# Mutating an antibody Fv against acyl carrier protein

The target is an acyl carrier protein from Actinomycetes.

Target sequence: MASIPQLGALEIAPLARDAWTEVLGHDRFTDQDFFFSVGGNSLAAIRLMRLLGGQLGVRLPVRMLFEQQSVELLAETAAAHLRELAVEDGAEPSQVQEEQAR

Starting Fv, with heavy (HC) and light (LC) chains each numbered sequentially: VH: QVQLVQSGAEVKKPGASVKVSCRASGYSIKEDETSWVRQAPGQGLEWMGWIDAEYKVSDYSQKLQGRVTMTTDTSTNTVYMELRTLQSDDTAVYYCARLLDGVSTPESPDDMDVWGQGTTVTVSS VL: DVVMTQSPLSLPVTLGQPASISCRSSQSMKNIVANKRFNWFQQGPGQSPRRLIYKLSKRDSGVPDRFSGSGSGTDFTLKISRVEAEDVGVYYCMQEWALTLTFGGGTKVEIK

The predicted pose of the binder on its target:
Amino acid sequence: MASIPQLGALEIAPLARDAWTEVLGHDRFTDQDFFFSVGGNSLAAIRLMRLLGGQLGVRLPVRMLFEQQSVELLAETAAAHLRELAVEDGAEPSQVQEEQAR
Amino acid sequence: QVQLVQSGAEVKKPGASVKVSCRASGYSIKEDETSWVRQAPGQGLEWMGWIDAEYKVSDYSQKLQGRVTMTTDTSTNTVYMELRTLQSDDTAVYYCARLLDGVSTPESPDDMDVWGQGTTVTVSS
Amino acid sequence: DVVMTQSPLSLPVTLGQPASISCRSSQSMKNIVANKRFNWFQQGPGQSPRRLIYKLSKRDSGVPDRFSGSGSGTDFTLKISRVEAEDVGVYYCMQEWALTLTFGGGTKVEIK
Repeated sequence: MASIPQLGALEIAPLARDAWTEVLGHDRFTDQDFFFSVGGNSLAAIRLMRLLGGQLGVRLPVRMLFEQQSVELLAETAAAHLRELAVEDGAEPSQVQEEQAR
Repeated sequence: QVQLVQSGAEVKKPGASVKVSCRASGYSIKEDETSWVRQAPGQGLEWMGWIDAEYKVSDYSQKLQGRVTMTTDTSTNTVYMELRTLQSDDTAVYYCARLLDGVSTPESPDDMDVWGQGTTVTVSS
Repeated sequence: DVVMTQSPLSLPVTLGQPASISCRSSQSMKNIVANKRFNWFQQGPGQSPRRLIYKLSKRDSGVPDRFSGSGSGTDFTLKISRVEAEDVGVYYCMQEWALTLTFGGGTKVEIK
């Protein structure tokens, strides 16, 4: 299973596109269309972020979709989210990790 | 300065419903998700669900799906949790909380969780 | 659902001595970032819970540096390097990696 820090927007976009197709029940959209403009609703948004988060191995906040409403924007933001989590926890797990034991 | 204040204790009969309020001060409930967590007497913590007041979306634990509804009133900066069809094993202290879920940066001064004081709900025959 | 199992259930400690609390998940987290979606909470007697540790090892604001968190895979640990009287209470791990959030069963820390 690939490391999360190795997934960029290019790798996430197809996963997001497939998740959109599944929750919307159709594929009549581009990567620039807004989720709520092509049949999305709040329940679908919850299902989408659960599905995508599961594929990425992390819980994704649902408000991320409300704020980044296209496949393209969501993929970019999800990639940034994963990088932020990885950078903040870049040291090996240890009892004194915050003391710069690196 | 940041505070969550909950409504008072409730005594209910089996089959009834309870609605607990949670008023925030020092921040707007539109800024963060609010979670609900309960604790039965002598037991551990059980996460019930969350609600996002800005986008009006919520998600509940699978155990409680169908019996719980969370709502908000942004004009009073208040979150509500309603639990229906109460049974004796719903007796618990109910907490609202602003829990950080790992989206915030670790350098933020506001990375601290905030909990209400708890609301005791007793379900007795 | 991911089940979080804590040990010990009760931990009597002497003031000034170290304490160690374990938490084990029923499933291995899928990747190293998912392991970082792990938290520790403290609940003093008669009090609301408060978060101590988030993202596996980060101390929350105002948490003393005697508290540290670590772990990977399925095994996670909270350590208190020198227990003080104010540390009595129940400690809970919580995972937020999976689609549901779950707490461990709790470890009661008492002074002996």

All structures and binding effects here are computed predictions rather than measurements.

## Trial 1: LC S57A

Q: What does removing a hydroxyl from CDR-L2 do?

A: Computed binding stays about level. Neither serine nor alanine holds a steady contact with the target, which may explain the indifference, although the pose shifts. The starting design stays.

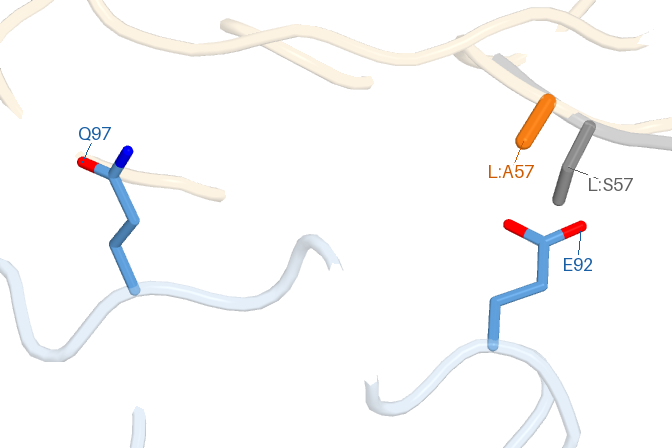
LC S57A with target Glu92 and Gln97, showing the old side chain in gray, the new in orange and target residues in blue. Here and below, any dashes link polar atoms that lie close in one sampled model; the description keeps to bonds found in a majority of the models.

## Trial 2: LC N31P

Q: How does proline fare in CDR-L1?

A: It brings a large predicted loss and is dropped. LC Asn31 only grazes target Ile4, Leu56 and Gly57, and the variant cannot be placed reliably on the target. Such faint contacts hardly explain the loss. Proline restricts the backbone and lacks an amide hydrogen, so it may distort the loop.

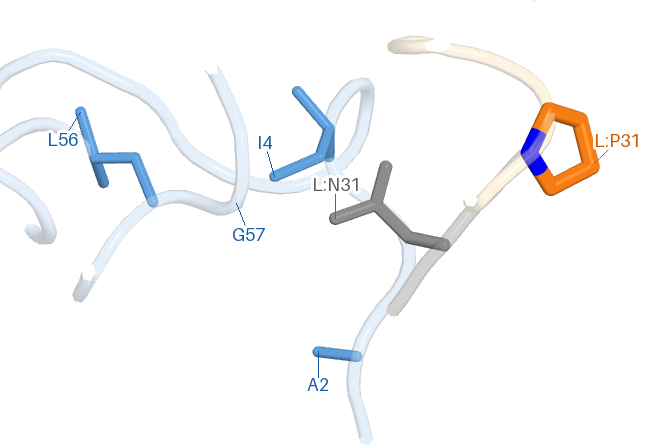
LC N31P, laid onto the earlier pose, with target Ala2, Ile4, Leu56 and Gly57.

## Trial 3: HC D110N

Q: What if a CDR-H3 aspartate becomes its neutral amide?

A: The modelled interaction gets stronger, making this the best design so far. HC Asp110 has no steady partner, whereas Asn110 rests against target Arg59. Elsewhere, LC Leu99 picks up target Val62, and LC Arg37 no longer holds its positive charge near target Arg59. Better packing and less repulsion plausibly both contribute.

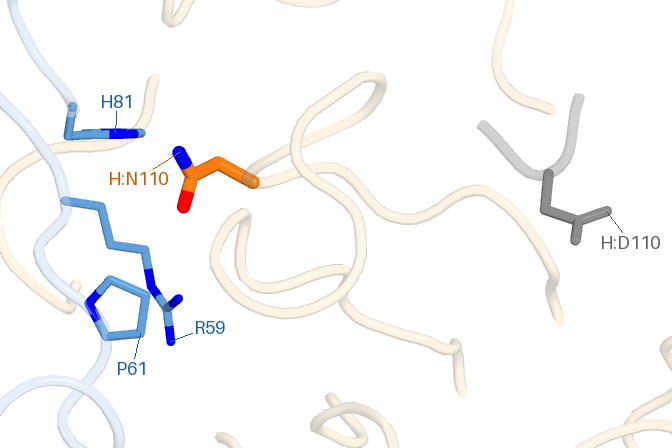
HC D110N, with the old binder laid onto the new pose, and target Arg59, Pro61 and His81.

## Trial 4: HC E54K

Q: What follows from reversing a charge in CDR-H2?

A: Computed binding goes up, and the mutation is kept. HC Glu54 merely brushes target Arg63, but Lys54 forms a salt bridge with target Glu67. HC Pro106 also gains contact with target Glu84. The likely lesson is that this position is better placed to pair with the target helix's acid than with its arginine.

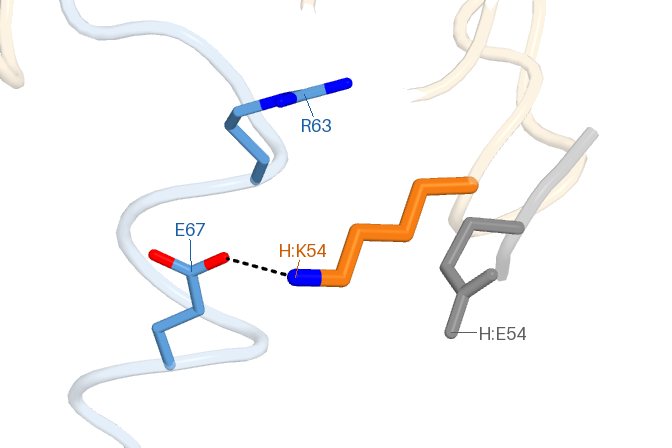
HC E54K with target Arg63 and Glu67.

## Trial 5: HC D59S

Q: How does serine compare with aspartate at this CDR-H2 site?

A: The modelled interaction gets weaker, so aspartate stays. HC Asp59 lies against target Ile46 and forms a salt bridge with target Arg50, while serine offers only a hydrogen bond to that arginine. The pose shifts and HC Val57 meets target Ile46, apparently without making up for the lost charge pair.

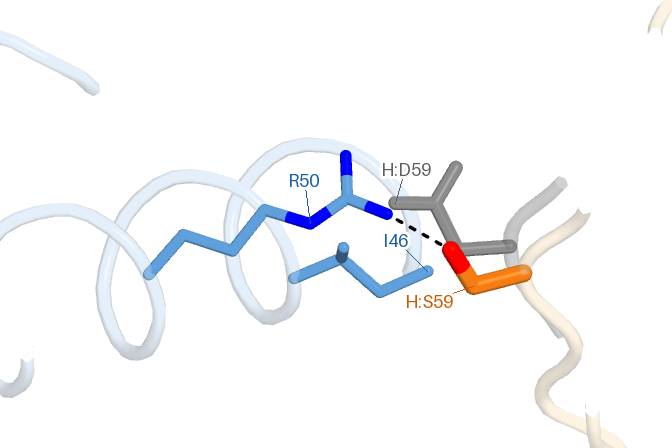
HC D59S with target Ile46 and Arg50.

## Trial 6: HC E107R + LC V33Y

Q: What happens when a CDR-H3 charge reversal accompanies an aromatic ring in CDR-L1?

A: The pair is predicted to stabilize the complex, and both mutations carry forward. HC Glu107 sits near the like-charged target Glu84, whereas Arg107 just skims target Glu84, Glu88 and Gln97. LC Val33 touches target Leu85, but the larger Tyr33 spreads across target Val58, Leu82, Leu85 and Ala86. LC Asn31 also settles against target Ile4. Relieved repulsion and fuller cover of a hydrophobic patch are both plausible causes, and this trial cannot separate them.

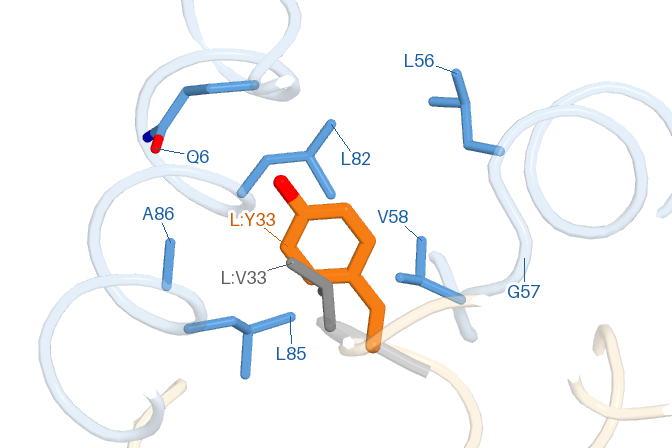
LC V33Y with target residues including Val58, Leu82, Leu85 and Ala86.

## Trial 7: HC Y55T + HC D59Y

Q: What if CDR-H2 has its tyrosine at position 59 instead of 55?

A: Computed binding goes down, and neither mutation is kept. HC Tyr55 lies across target Arg63, Phe66 and Glu67, hydrogen bonding to the last. The shorter threonine keeps the other contacts but loses target Glu67. HC Tyr59 leans on target Ile46 and Arg50, with a hydrogen bond replacing aspartate's salt bridge, and HC Lys54 gains contact with target Arg63. Either mutation, or both, could be responsible.

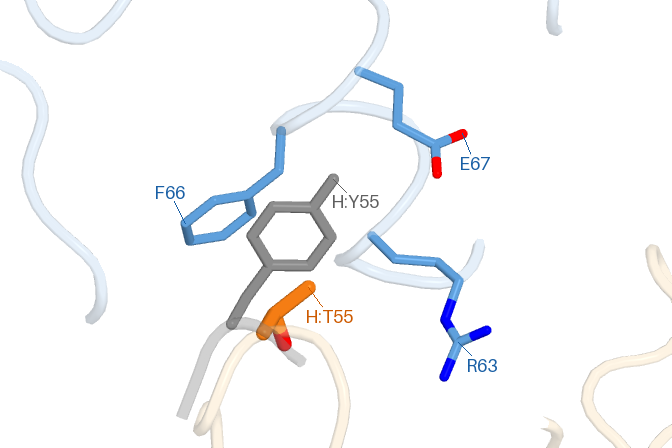
HC Y55T with target Arg63, Phe66 and Glu67.

## Trial 8: LC E96P

Q: How does proline fare in CDR-L3?

A: It gives a predicted gain and joins the best design so far. LC Glu96 scarcely reaches target Arg59, while Pro96 packs against it. Hydrogen bonds appear from HC Ser104 to target Arg63 and from LC Tyr33 to target Gln6. LC Arg37 meets target Leu85, and HC Pro106 leaves target Glu84. The glutamate has no salt bridge with the target to lose, and proline may hold the loop in a shape that fits.

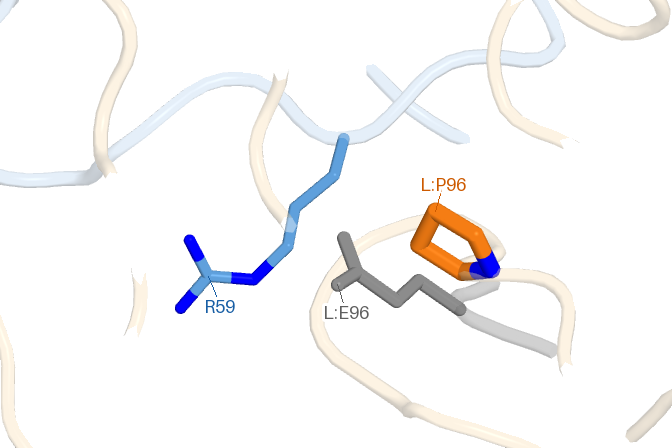
LC E96P with target Arg59.

## Trial 9: LC K36L

Q: What comes of making a CDR-L1 lysine hydrophobic?

A: Predicted binding hardly moves, so lysine stays. LC Lys36 forms a salt bridge with target Glu88, whereas leucine nestles against target Leu85 and Ala86. LC Tyr33 trades its bond to target Gln6 for contact with target Leu7, and LC Lys55 hydrogen bonds to the backbone of target Leu85. These exchanges seem to cancel.

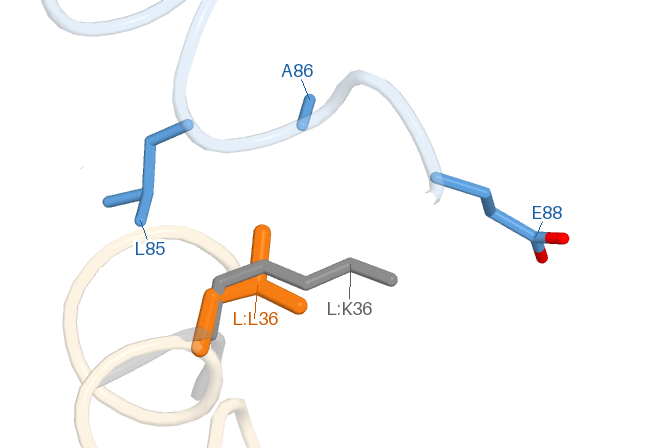
LC K36L with target Leu85, Ala86 and Glu88.

## Trial 10: HC S104E + LC T100S

Q: What do an added acid in CDR-H3 and a smaller side chain in CDR-L3 do together?

A: They are predicted to destabilize the complex greatly, and both are dropped. HC Ser104 hydrogen bonds to target Arg63, but Glu104 loses that bond and lands near the negative target Glu67. LC position 100 has no steady contact either way.

Elsewhere, HC Val57 meets target Ile46, and HC Asn110 and LC Trp97 gain hydrogen bonds with target Arg59. LC Tyr33, Pro96 and Ala98 lose their respective contacts with target Gln6, Arg59 and Arg50. Charge repulsion is the likelier cause, though neither mutation is tested alone.

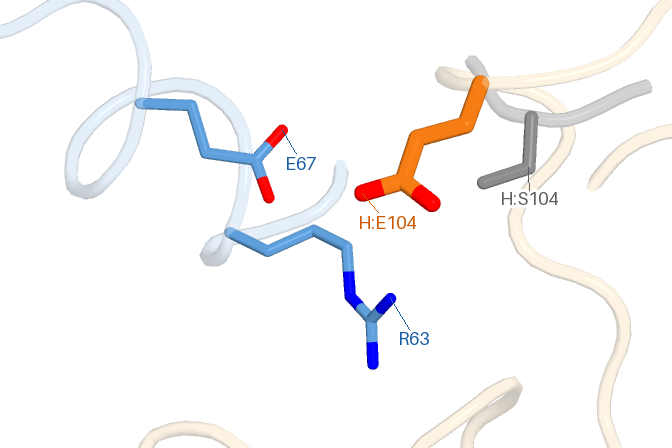
HC S104E with target Arg63 and Glu67.

## Trial 11: LC R37L

Q: How does leucine compare with arginine in CDR-L1?

A: The modelled interaction is about as strong, and arginine stays. Both side chains touch target Leu85, suggesting that the charge is dispensable. The pose shifts: HC Asn110 gains a hydrogen bond to target Arg59 and LC Asn31 meets target Leu56 and Gly57, while LC Tyr33, Pro96 and Ala98 lose the same contacts as in the previous trial.

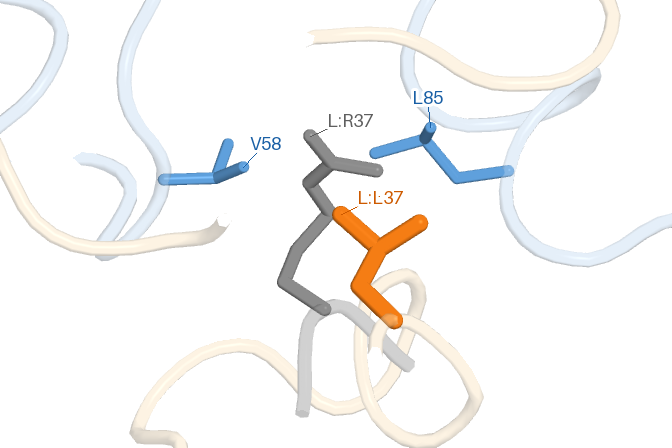
LC R37L with target Val58 and Leu85.

## Trial 12: LC N31S

Q: What does a smaller polar residue do at LC position 31?

A: There is no clear predicted gain or loss, so asparagine remains. Serine is similarly peripheral, brushing target Leu56 and Gly57. LC Tyr33 gives up target Gln6 and Ala86 for a hydrogen bond to the backbone of target Leu7, and LC Lys36 reaches target Leu85. The asparagine's amide appears to add little.

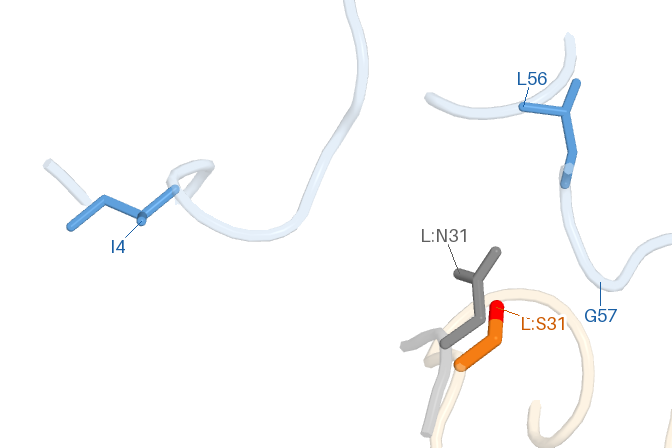
LC N31S with target Ile4, Leu56 and Gly57.

## Trial 13: HC V57M

Q: What about a longer hydrophobic side chain in CDR-H2?

A: The result is a predicted loss, and valine is retained. HC Val57 rests on target Phe66, while methionine also reaches target Ser42 and Ile46. The added contacts do not explain the outcome. Perhaps fixing a flexible side chain in place costs more than they return.

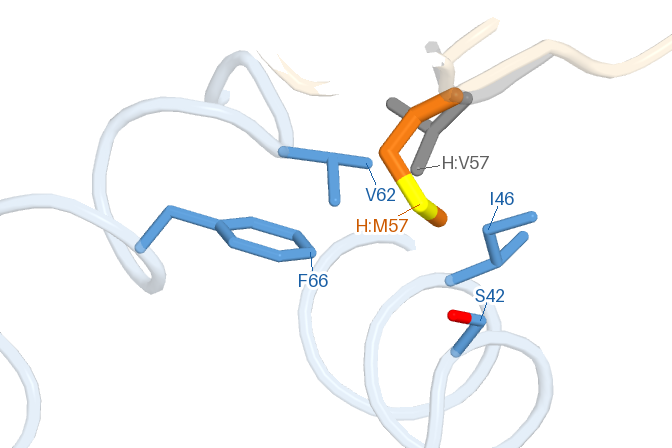
HC V57M with target Ser42, Ile46, Val62 and Phe66.

## Trial 14: LC N31I

Q: What does a branched hydrophobic residue do at LC position 31?

A: Computed binding is essentially unchanged, and the mutation is not kept. Isoleucine has no steady contact where asparagine grazes target Ile4 and Leu56, and LC Tyr33 loses its bond to target Gln6. With serine and isoleucine both tolerated, proline's effect here looks like a backbone problem.

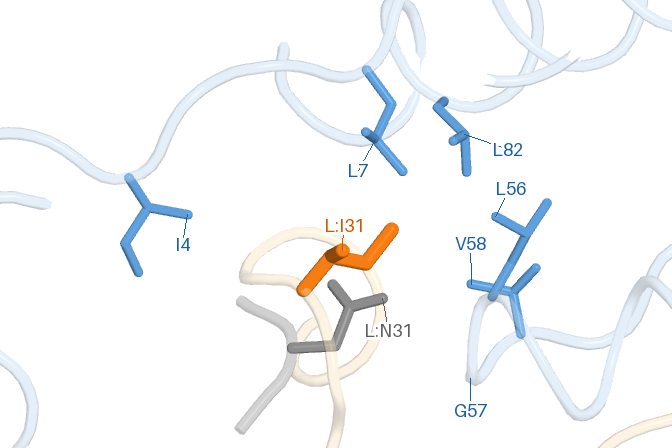
LC N31I with target residues including Ile4, Leu56 and Gly57.

## Trial 15: HC Y55K

Q: What if lysine replaces the CDR-H2 tyrosine beside target Glu67?

A: The modelled interaction gets much weaker, so tyrosine stays. HC Tyr55 covers target Arg63, Phe66 and Glu67 and hydrogen bonds to that glutamate. The variant yields no trustworthy pose, so its contacts are unknown. Lysine might pair with the acid, but it probably cannot replace the ring's packing and may repel target Arg63.

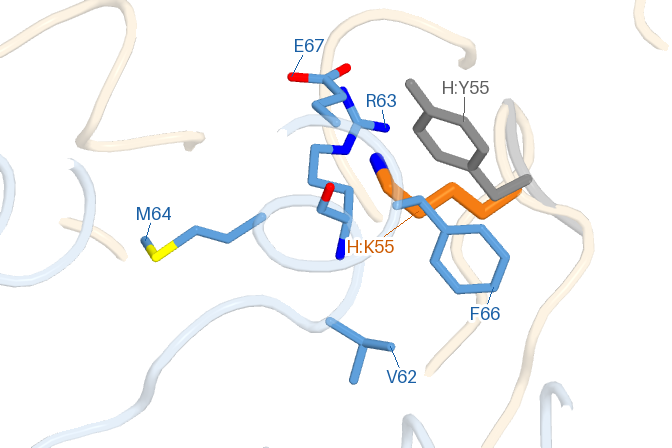
HC Y55K, laid onto the earlier pose, with target residues including Arg63, Phe66 and Glu67.

## The final design

The overall best carries HC E54K + HC E107R + HC D110N + LC V33Y + LC E96P. It shows a large predicted gain over the start, with a confidently modelled interface.

Final sequences: VH: QVQLVQSGAEVKKPGASVKVSCRASGYSIKEDETSWVRQAPGQGLEWMGWIDAKYKVSDYSQKLQGRVTMTTDTSTNTVYMELRTLQSDDTAVYYCARLLDGVSTPRSPNDMDVWGQGTTVTVSS VL: DVVMTQSPLSLPVTLGQPASISCRSSQSMKNIYANKRFNWFQQGPGQSPRRLIYKLSKRDSGVPDRFSGSGSGTDFTLKISRVEAEDVGVYYCMQPWALTLTFGGGTKVEIK

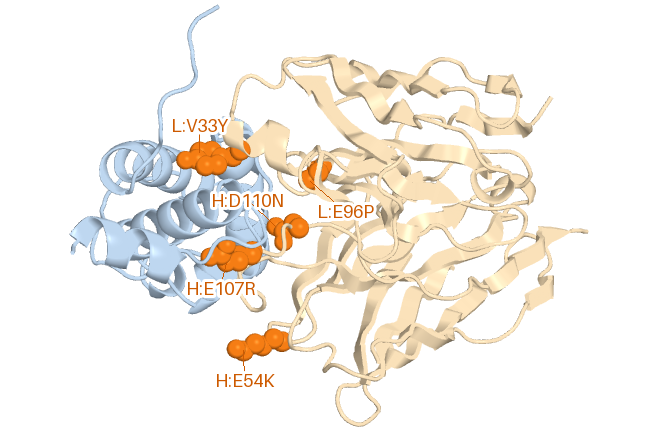
The whole final complex, with the target pale blue, the binder pale orange and side chains that differ from the start as orange spheres.

## What this target wants

The predictions favor matching the target's charges position by position. In the final model, HC Glu33 pairs with target Arg59, HC Asp52 and Asp101 with target Arg63, and HC Asp59 with target Arg50, though only the last of these acids is tested. Target Glu67 suits a lysine at HC 54.

They also favor tyrosine at HC 55 and compact valine at HC 57 against target Phe66, with neutral HC Asn110 and LC Pro96 against target Arg59. The untested HC Trp50 and LC Leu99 cover target Val62. LC Tyr33 and HC Arg107 are supported only as a pair, while LC 36, 37 and 57 tolerate the substitutions tried.

The predictions argue against proline at LC 31, lysine at HC 55, methionine at HC 57 and removing the acid at HC 59. Less certainly, they discourage binder acids beside target Glu67 or Glu84.